Mutations in a minibinder directed at the protein Q553D3

Target sequence (UniProt Q553D3): NRFKSVNELYSTELSYLNSLLILRDFYFIPMEVEARVTKLFKSEEINKVFSNLKSILQISTEITHLLEERLSVSPVKIGDIFVKFAPIFKIYVEYVNNFDKVAPQLKAMTENPQSKKFFSEQRNKSRVATDINSLLIMPVQRCPRYELLLREILKHTQEDHVEFKNIKSAYESIKDINKYINDR

Starting sequence of the 95-residue binder: GSRVKILVIVMGDSPEKLREFAERVIEEARKLAEKLGGKITVVVWEDGNRLLIVITVEGLTPEEAKEIAERLKELAEELAKKLGLEVYIIVEIEK

In silico complex, binder last:
Amino acid sequence: NRFKSVNELYSTELSYLNSLLILRDFYFIPMEVEARVTKLFKSEEINKVFSNLKSILQISTEITHLLEERLSVSPVKIGDIFVKFAPIFKIYVEYVNNFDKVAPQLKAMTENPQSKKFFSEQRNKSRVATDINSLLIMPVQRCPRYELLLREILKHTQEDHVEFKNIKSAYESIKDINKYINDR
Amino acid sequence: GSRVKILVIVMGDSPEKLREFAERVIEEARKLAEKLGGKITVVVWEDGNRLLIVITVEGLTPEEAKEIAERLKELAEELAKKLGLEVYIIVEIEK
């Protein structure tokens, strides 16, 4: 039903945000510290791995907060959020286009035993069983997943529902953004 | 009291124009918050050819929150046009 599909959008956004926070707090920031203190990493290597992660993290933070606010009010209205944010998702192009370089960069870095040890230690500290590669692919997958989630919500939204127009507009806007990202 | 949050994403090829945009928008936000007795928080992130600016003002009446949101949105849009920058603005007013 519609309620279930809207809650899935929120719960998966919260999970996504948590994964981005793990990337920031257990990898990006500690790697910047090591680059400065021990010279284990170069800034260019760090930037190649993470791209514009900070922008993506902030966007997800704002979407999460808005969804939480909207879910506490009846009727639940979330379509306008995605209509508003769709143009901003163009920044995902940079992340997606850079992603081909990430796995080779990480592999090159982990040929150094000290770097390999660093990644293992940070993974243990994060208490997440998945490796950094599994976290880094999540932004690549998020916009396509938004499209699928919005399509499911639209499917459960009747044409006379107050949110029909906004959900449809949101779905179409995200679909256009995914085409934009794929073509670049 | 009411809280207003304004997310501004501004993009362009000129770091100097992006900095000018941010400085002028933030300065106006601080002036308005001070005049209205609101508590202001500003966070800025630089990311390539874009800036993300989050302005939060707390302790306002609903009318004051609406006023500051409208004025800042108008300023940001006008300034971006003048400087040849692309801007996206999201306003959220919370009780």
């Amino acid at each position: 039903n519609r309620f279930k599909s809207v809650n899935e959008l929120y719960s998966t956004e919260l999970s996504y945000l948590n994964s981005l926070l793990i990337l920031r707090d257990f990898y990006f920031i500690p790697m910047e510290v090591e680059a400065r203190v021990t010279k284990l990493f170069k800034s260019e290597e760090i930037n190649k791995v993470f791209s514009n992660l900070k922008s993506i993290l902030q966007i997800s933070t704002e979407i999460t907060h808005l969804l939480e606010e909207r879910l506490s009010v009846s009727p639940v209205k979330i379509g306008d959020i995605f209509v508003k944010f769709a143009p901003i998702f163009k920044i995902y192009v940079e992340y997606v286009n850079n992603f081909d370089k990430v796995a080779p960069q990480l592999k090159a870095m982990t040929e150094n035993p000290q770097s390999k040890k660093f990644f293992s230690e940070q993974r243990n500290k994060s208490r997440v069983a998945t490796d950094i590669n599994s976290l880094l692919i999540m932004p690549v997958q998020r916009c396509p997943r938004y499209e699928l989630l919005l399509r499911e919500i639209l499917k459960h939204t009747q044409e006379d529902h107050v949110e029909f127009k906004n959900i449809k507009s949101a779905y179409e806007s995200i679909k256009d953004i995914n085409k934009y990202i794929n073509d670049r | 009291g009411s809280r207003v949050k304004i997310l501004v994403i501004v993009m362009g090829d000129s770091p100097e124009k992006l900095r000018e945009f941010a400085e002028r928008v933030i300065e106006e936000a601080r002036k308005l918050a001070e005049k209205l007795g609101g508590k202001i928080t500003v966070v800025v992130w630089e990311d390539g050819n874009r800036l993300l600016i989050v302005i939060t003002v707390e302790g306002l009446t609903p009318e004051e929150a609406k006023e500051i949101a409208e004025r800042l949105k108008e300023l940001a849009e006008e300034l971006a046009k003048k400087l040849g920058l692309e801007v996206y603005i999201i306003v959220e007013i919370e009780k």

The site on the target is almost entirely helical. It combines hydrophobic residues (Ile59, Leu66, Phe85, Pro87, Ile88, Ile91) with polar ones (Ser55, Gln58, His65), acids (Glu62, Glu69, Glu94) and bases (Lys54, Arg70, Lys84, Lys90). All structures are computed models of the complex, and all outcomes are predictions rather than measurements. Each trial mutates the best design so far, called the parent sequence, and is compared with it.

Trial 1 introduces W45E, and the predicted effect on binding is strongly favorable. With Trp45 on its second strand, the binder cannot be placed reliably on the target. Glu45 lies against target Lys54 and forms a salt bridge with it. Charge pairing may help, as may removal of the bulky indole. W45E is carried forward.

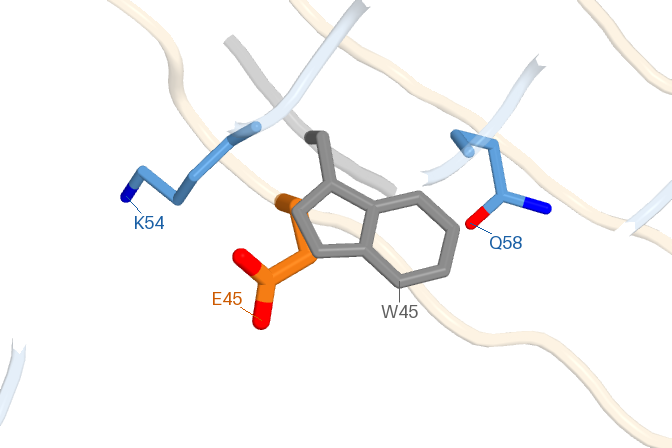
W45E near target Lys54 and Gln58, with the old side chain in gray, the new one in orange and target residues in blue. The close-ups each come from a single predicted structure, whose polar contacts are dashed; a bond that most other predictions lack is treated as absent in the text.

Trial 2 combines E45T and N49D, and one would expect this variant to bind about as tightly as the parent sequence. Thr45 still touches target Lys54 but cannot form the salt bridge, and loop position 49 makes no lasting contact with either side chain. Binder Arg3 now pairs with target Glu69, Leu7 moves from target Gln58 to Phe85, and Ile9 reaches target Ile88, possibly compensating. Neither mutation is kept.

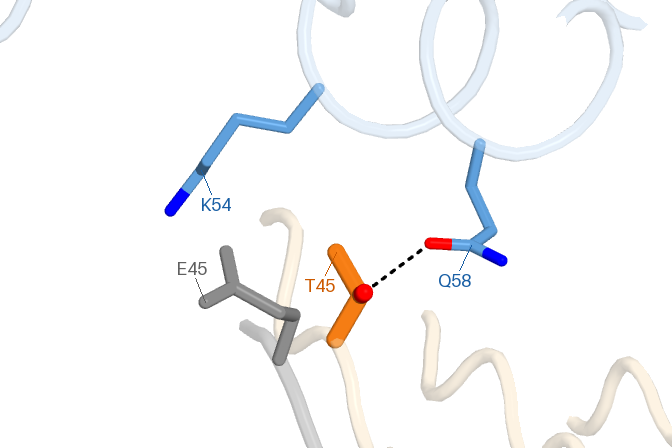
E45T with target Lys54 and Gln58.

Under V43W with E45T, in trial 3, the interaction is predicted to be essentially unaffected. Position 45 trades its salt bridge for a hydrogen bond to target Gln58, while neither valine nor tryptophan at 43 steadily engages the target. Binder Arg3, Leu7 and Ile9 shift as in trial 2. The parent sequence stands.

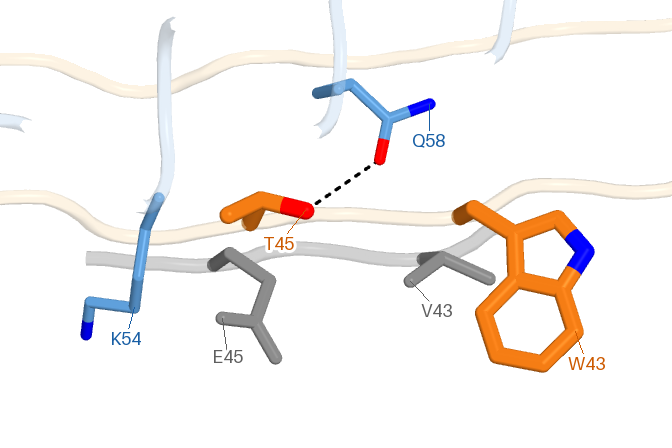
E45T and V43W with target Lys54 and Gln58.

Trial 4 introduces E45V alone, with a favorable predicted effect. Val45 gives up the salt bridge and rests against target Lys54 and Gln58, whose methylene groups plausibly suit a small nonpolar neighbor. Binder Arg3, Leu7 and Ile9 shift again, but the same shifts accompanied neutral outcomes and cannot by themselves explain the gain. A charge at 45 is evidently dispensable, and Val45 is carried forward.

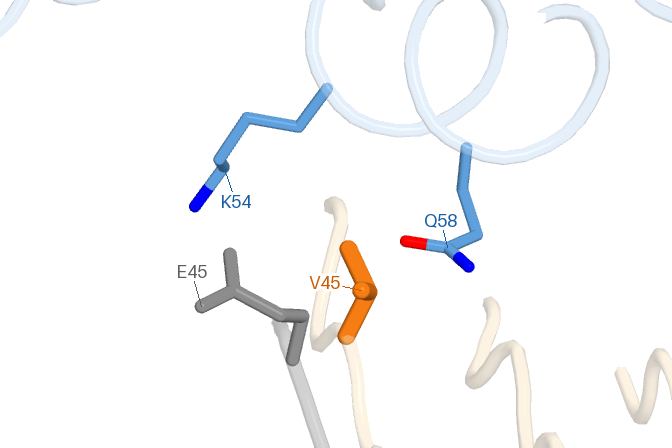
E45V with target Lys54 and Gln58.

Trial 5 pairs V45T with L52I, and one would expect roughly unchanged binding. Thr45 retains target Lys54 but loses Gln58. On the third strand, Ile52 meets target Ser55 and Gln58 just as its isomer leucine does. Added contacts of binder Leu7 with target Glu62, and binder Glu94 with target Glu69, bring no net benefit. The variant is set aside.

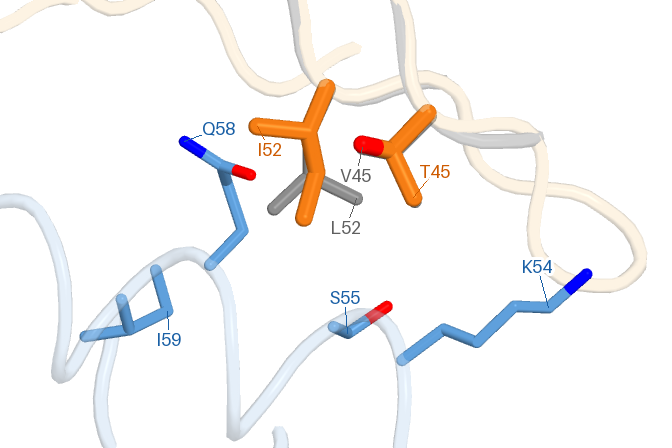
L52I and V45T with target Lys54, Ser55, Gln58 and Ile59.

Under I9L with V45T, in trial 6, modeled binding is about the same. Leu9 extends the contact at this position from target Ile88 to Ile91 as well, while Thr45 keeps only Lys54. Binder Lys5 and Leu7 settle against target Glu62, but Leu52 leaves target Ser55 and Tyr88 leaves target Ile88. Gains and losses may cancel, and the parent sequence is retained.

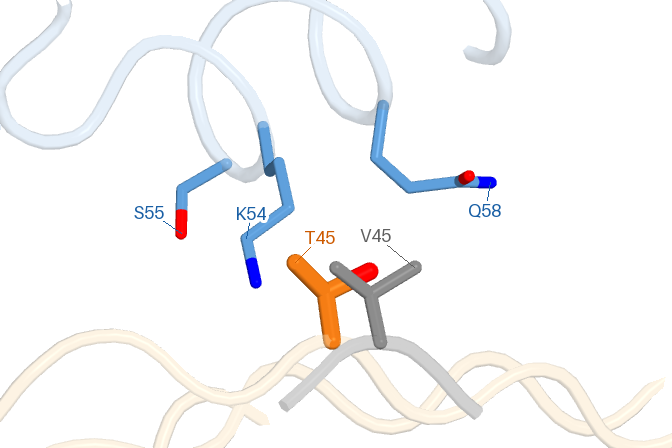
V45T with target Lys54, Ser55 and Gln58.

Trial 7 introduces V45T and I90W, and the predicted effect is strongly unfavorable. Binder Ile90, on the fourth strand, sits against target Lys84, Phe85 and Ile88; Trp90 reaches Leu66 but loses Ile88. Binder Ile9 also loses target Ile88, and the salt bridge from binder Glu92 to target Lys84 breaks. Since V45T is tolerated in other variants, a poor fit of the large indole is the likelier cause. Both mutations are discarded.

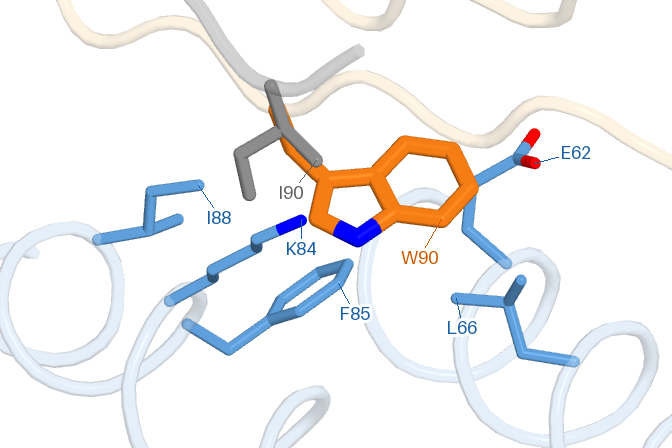
I90W with target Glu62, Leu66, Lys84, Phe85 and Ile88.

Trial 8 combines V45T and Y88F, a variant expected to bind about as tightly as the parent sequence. Phe88 covers target Pro87 and Ile88 as tyrosine does, suggesting that the ring matters more than the hydroxyl in this background. Thr45 only grazes target Lys54 and Gln58. Neither change is adopted.

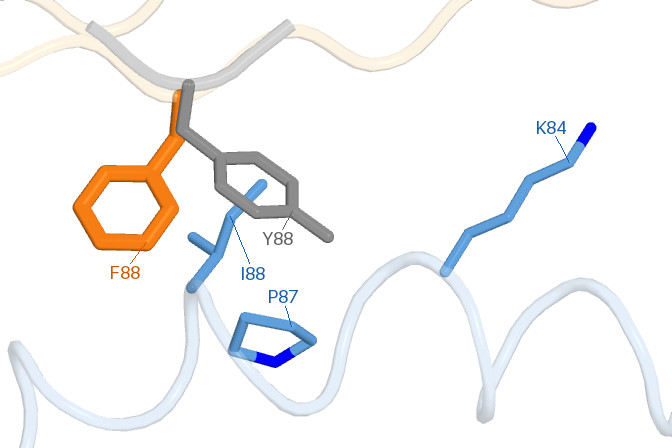
Y88F with target Lys84, Pro87 and Ile88.

Under V45T with T56Y, in trial 9, the interaction is predicted to be disfavored. Thr45 keeps target Lys54, and position 56 has no stable target contact before or after. However, binder Arg3, Leu7 and Ile9 lose the contacts acquired in trial 4, and binder Glu92 approaches the similarly charged target Glu69. The tyrosine may alter the seating of the strands indirectly. The parent sequence stays.

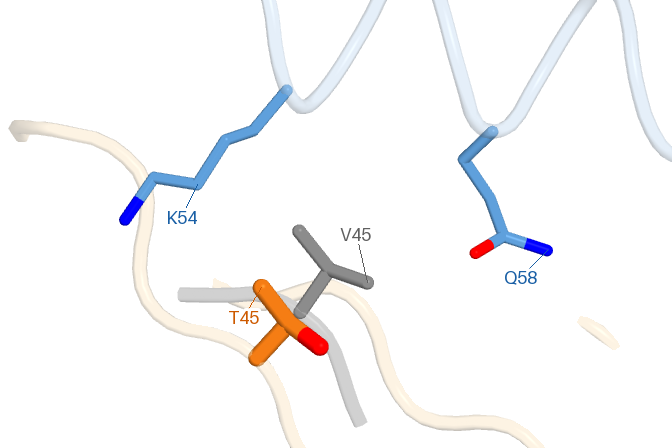
V45T with target Lys54 and Gln58.

Trial 10 introduces K5R and V45T, with a favorable predicted effect. On the first strand, Arg5 preserves the lysine's salt bridge to target Glu62 and also lies against His65, as a flat guanidinium group readily can. Binder Leu7 gains target Glu62, Ile9 gains target Ile91, and binder Glu94 hydrogen-bonds to His65, although binder Glu92 releases target Lys84. Thr45 again touches only target Lys54. Arginine is the likelier contributor, but neither mutation is tested alone. Both are carried forward.

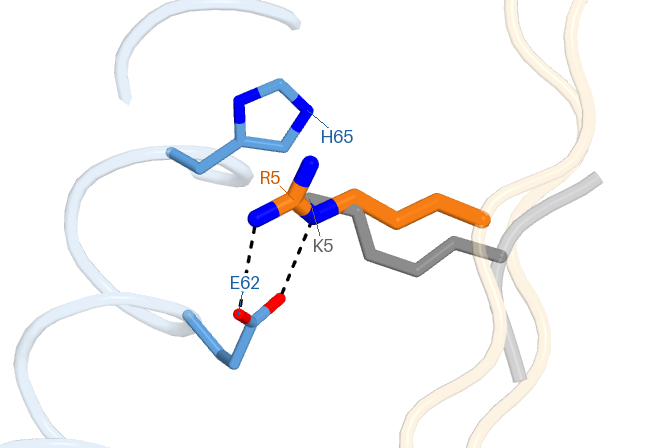
K5R with target Glu62 and His65.

Trial 11 pairs R5K with L52M, and one would expect much weaker binding. Lys5 holds target Glu62 but loses His65, while Met52 keeps the leucine's partners, target Ser55 and Gln58. Binder Ile9, Thr45 and Val54 part from target Ile91, Lys54 and Gln58, respectively, and new polar links to target Lys84 apparently fail to compensate. The loss cannot be assigned to either mutation alone, and neither is kept.

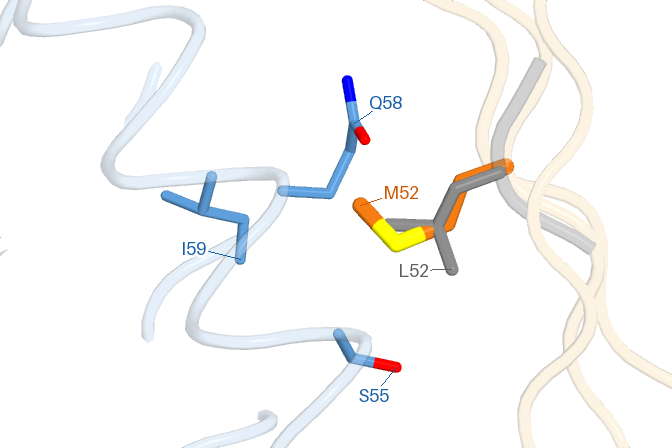
L52M with target Ser55, Gln58 and Ile59.

Under R5K with V54M, in trial 12, modeled binding is strongly disfavored. Lys5 again lacks target His65, and Met54 touches target Glu62 but no longer Gln58. Binder Leu7 loses target Glu62 and Phe85, while target Glu69 loses its bridge to binder Arg3 and lies near binder Glu92. The longer methionine may unsettle its neighbors, adding to any cost of R5K. The variant is dropped.

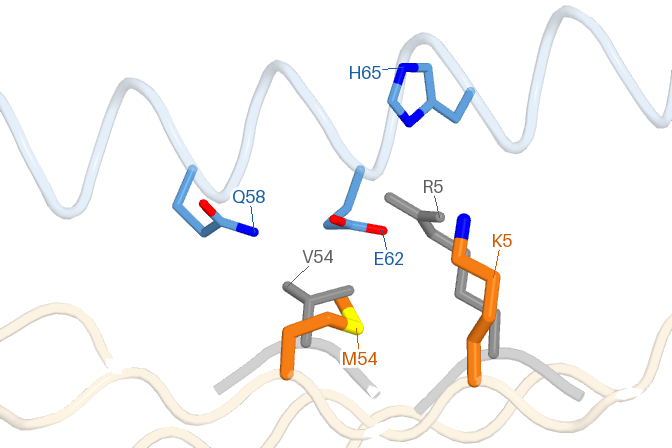
R5K and V54M with target Gln58, Glu62 and His65.

Trial 13 introduces R5T alone, and the predicted effect is strongly unfavorable. Whereas Arg5 engages target Glu62 and His65, the threonine variant has no reliable bound arrangement. A short, uncharged side chain cannot make the salt bridge that lysine and arginine share, which suggests that this pairing helps position the binder. Arg5 is retained.

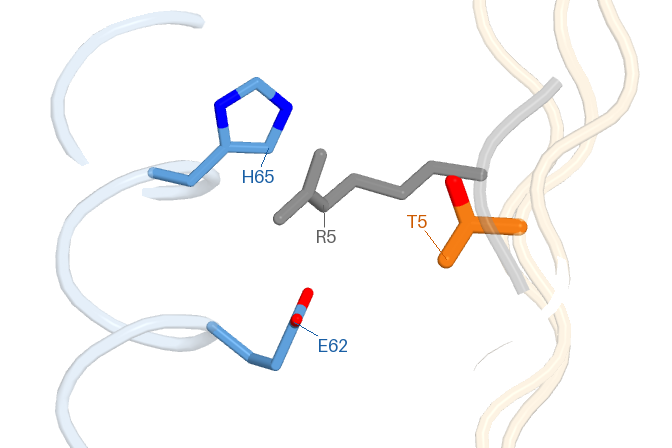
R5T with target Glu62 and His65.

Trial 14 combines R5K and V43R, and one would expect this variant to bind far more weakly. Lys5 keeps only the bridge to target Glu62. Arg43, replacing a valine with no steady contact, merely brushes target Gln58 and Glu62 without forming a salt bridge. Binder Leu7, Ile9 and Thr45 lose target Glu62, Ile91 and Lys54, respectively, though contacts appear with target Asn52, Gln58 and Ile59. The mutations' effects cannot be separated, and both are discarded.

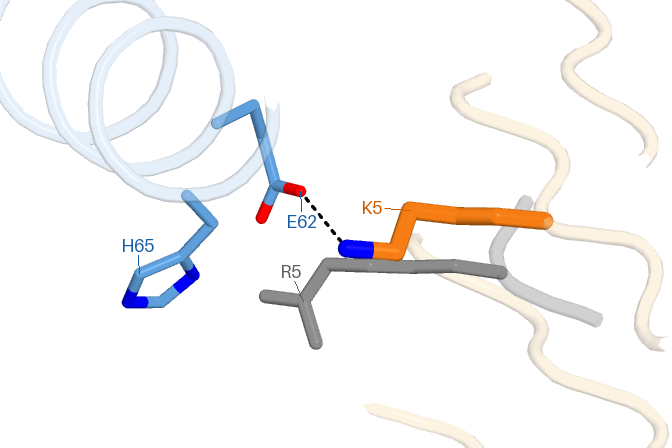
R5K with target Glu62 and His65.

Under R5K with L72F, in trial 15, the interaction is predicted to be disfavored. Position 72, in the binder's second helix, makes no persistent target contact in either form. Lys5 loses target His65, binder Ile9 moves from target Ile88 and Ile91 to Ile59, and binder Val54 leaves target Glu62. Removing arginine could account for the decline, and the contacts show no direct role for Phe72. The parent sequence is unchanged.

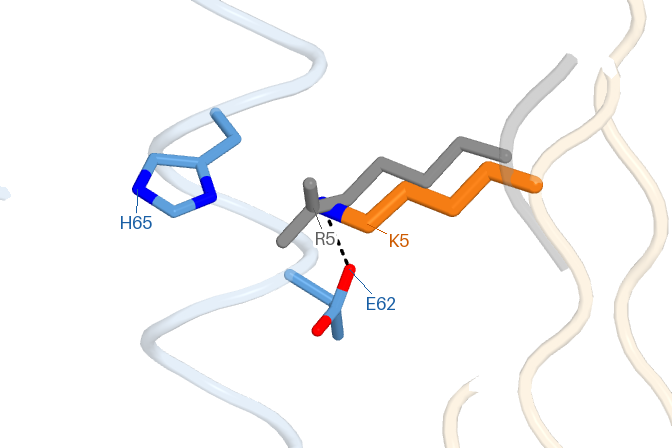
R5K beside target Glu62 and His65.

Trial 16 introduces L7F, with a favorable predicted effect. Binder Leu7 touches target Glu62 and Phe85; Phe7 keeps both and extends to Gln58 and Ile59. Binder Ile9 also gains target Ile59, while Val54 loses target Gln58. The larger aromatic side chain probably fills this partly hydrophobic surface more completely. L7F is carried forward.

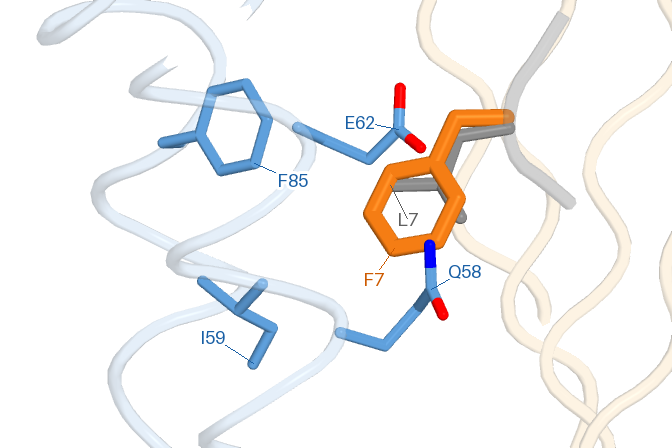
L7F with target Gln58, Ile59, Glu62 and Phe85.

Trial 17 pairs L52F with V91E, and one would expect slightly tighter binding. Phe52 meets target Ser55 and Gln58 as leucine does, and Glu91, like valine, only skims target Lys84. Binder Thr45 gains target Gln58, but Phe7 loses it, and both Phe7 and Ile9 withdraw from target Ile59. These contacts do not clearly explain the small gain or show which mutation supplies it. Both are carried forward.

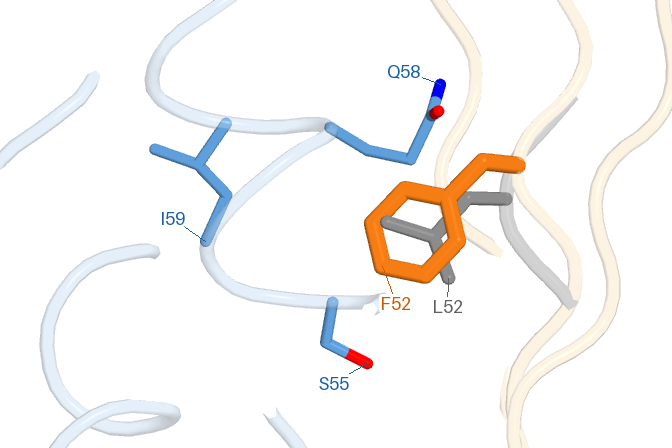
L52F with target Ser55, Gln58 and Ile59.

Under F7N, in trial 18, the interaction is predicted to be strongly disfavored. Asn7 touches and hydrogen-bonds to target Glu62 but loses Phe85. Binder Arg3, Thr45 and Ile90 also lose target Glu69, Gln58 and Lys84, respectively. A hydrogen bond appears to be a poor substitute for the nonpolar bulk of leucine or phenylalanine. Phe7 is retained.

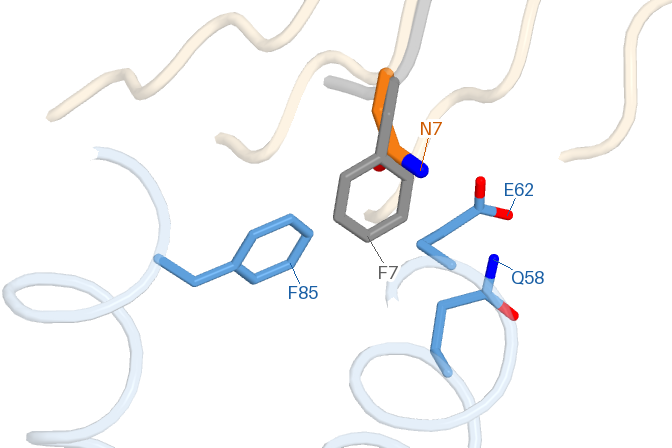
F7N with target Gln58, Glu62 and Phe85.

The best design is that of trial 17, which differs from the start by K5R, L7F, W45T, L52F and V91E. Its interface is modeled with confidence, and it is predicted to bind far better than the starting design.

Final sequence: GSRVRIFVIVMGDSPEKLREFAERVIEEARKLAEKLGGKITVVVTEDGNRLFIVITVEGLTPEEAKEIAERLKELAEELAKKLGLEVYIIEEIEK

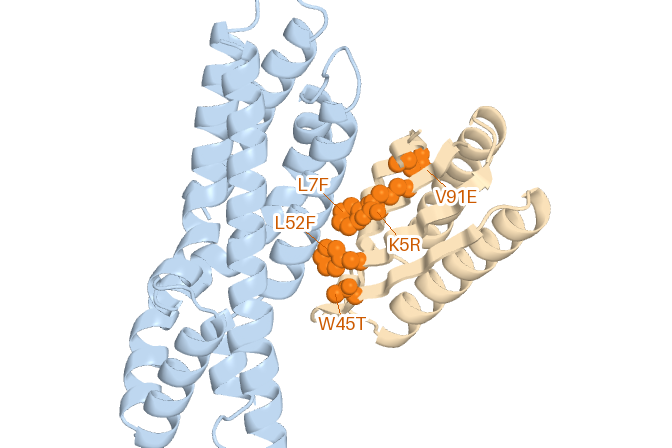
The final complex, with the target in pale blue, the binder in pale orange and side chains that differ from the start as orange spheres.

The predictions favor a binder whose strands lay nonpolar side chains across the target helices: Phe7 on target Phe85, Ile9 on target Ile88 and Ile91, Ile90 on target Phe85 and Ile88, and an aromatic ring at 88 over target Pro87. Position 5 calls for a long cation, preferably arginine, facing target Glu62 and His65. Compact valine or threonine suits position 45, and leucine, isoleucine or phenylalanine is accommodated at 52. In the final model, binder Arg3, Arg50, Glu86 and Glu92 pair with target Glu69, Glu94, Lys90 and Arg70, and binder Glu46 and Asp47 hydrogen-bond to target Lys54 and Ser55, although no trial mutates these positions.

The predictions disfavor short polar residues at 5 or 7 and tryptophan at 45. With less certainty, because each comes with another mutation, they also argue against tryptophan at 90, tyrosine at 56, arginine at 43 and methionine at 52 or 54.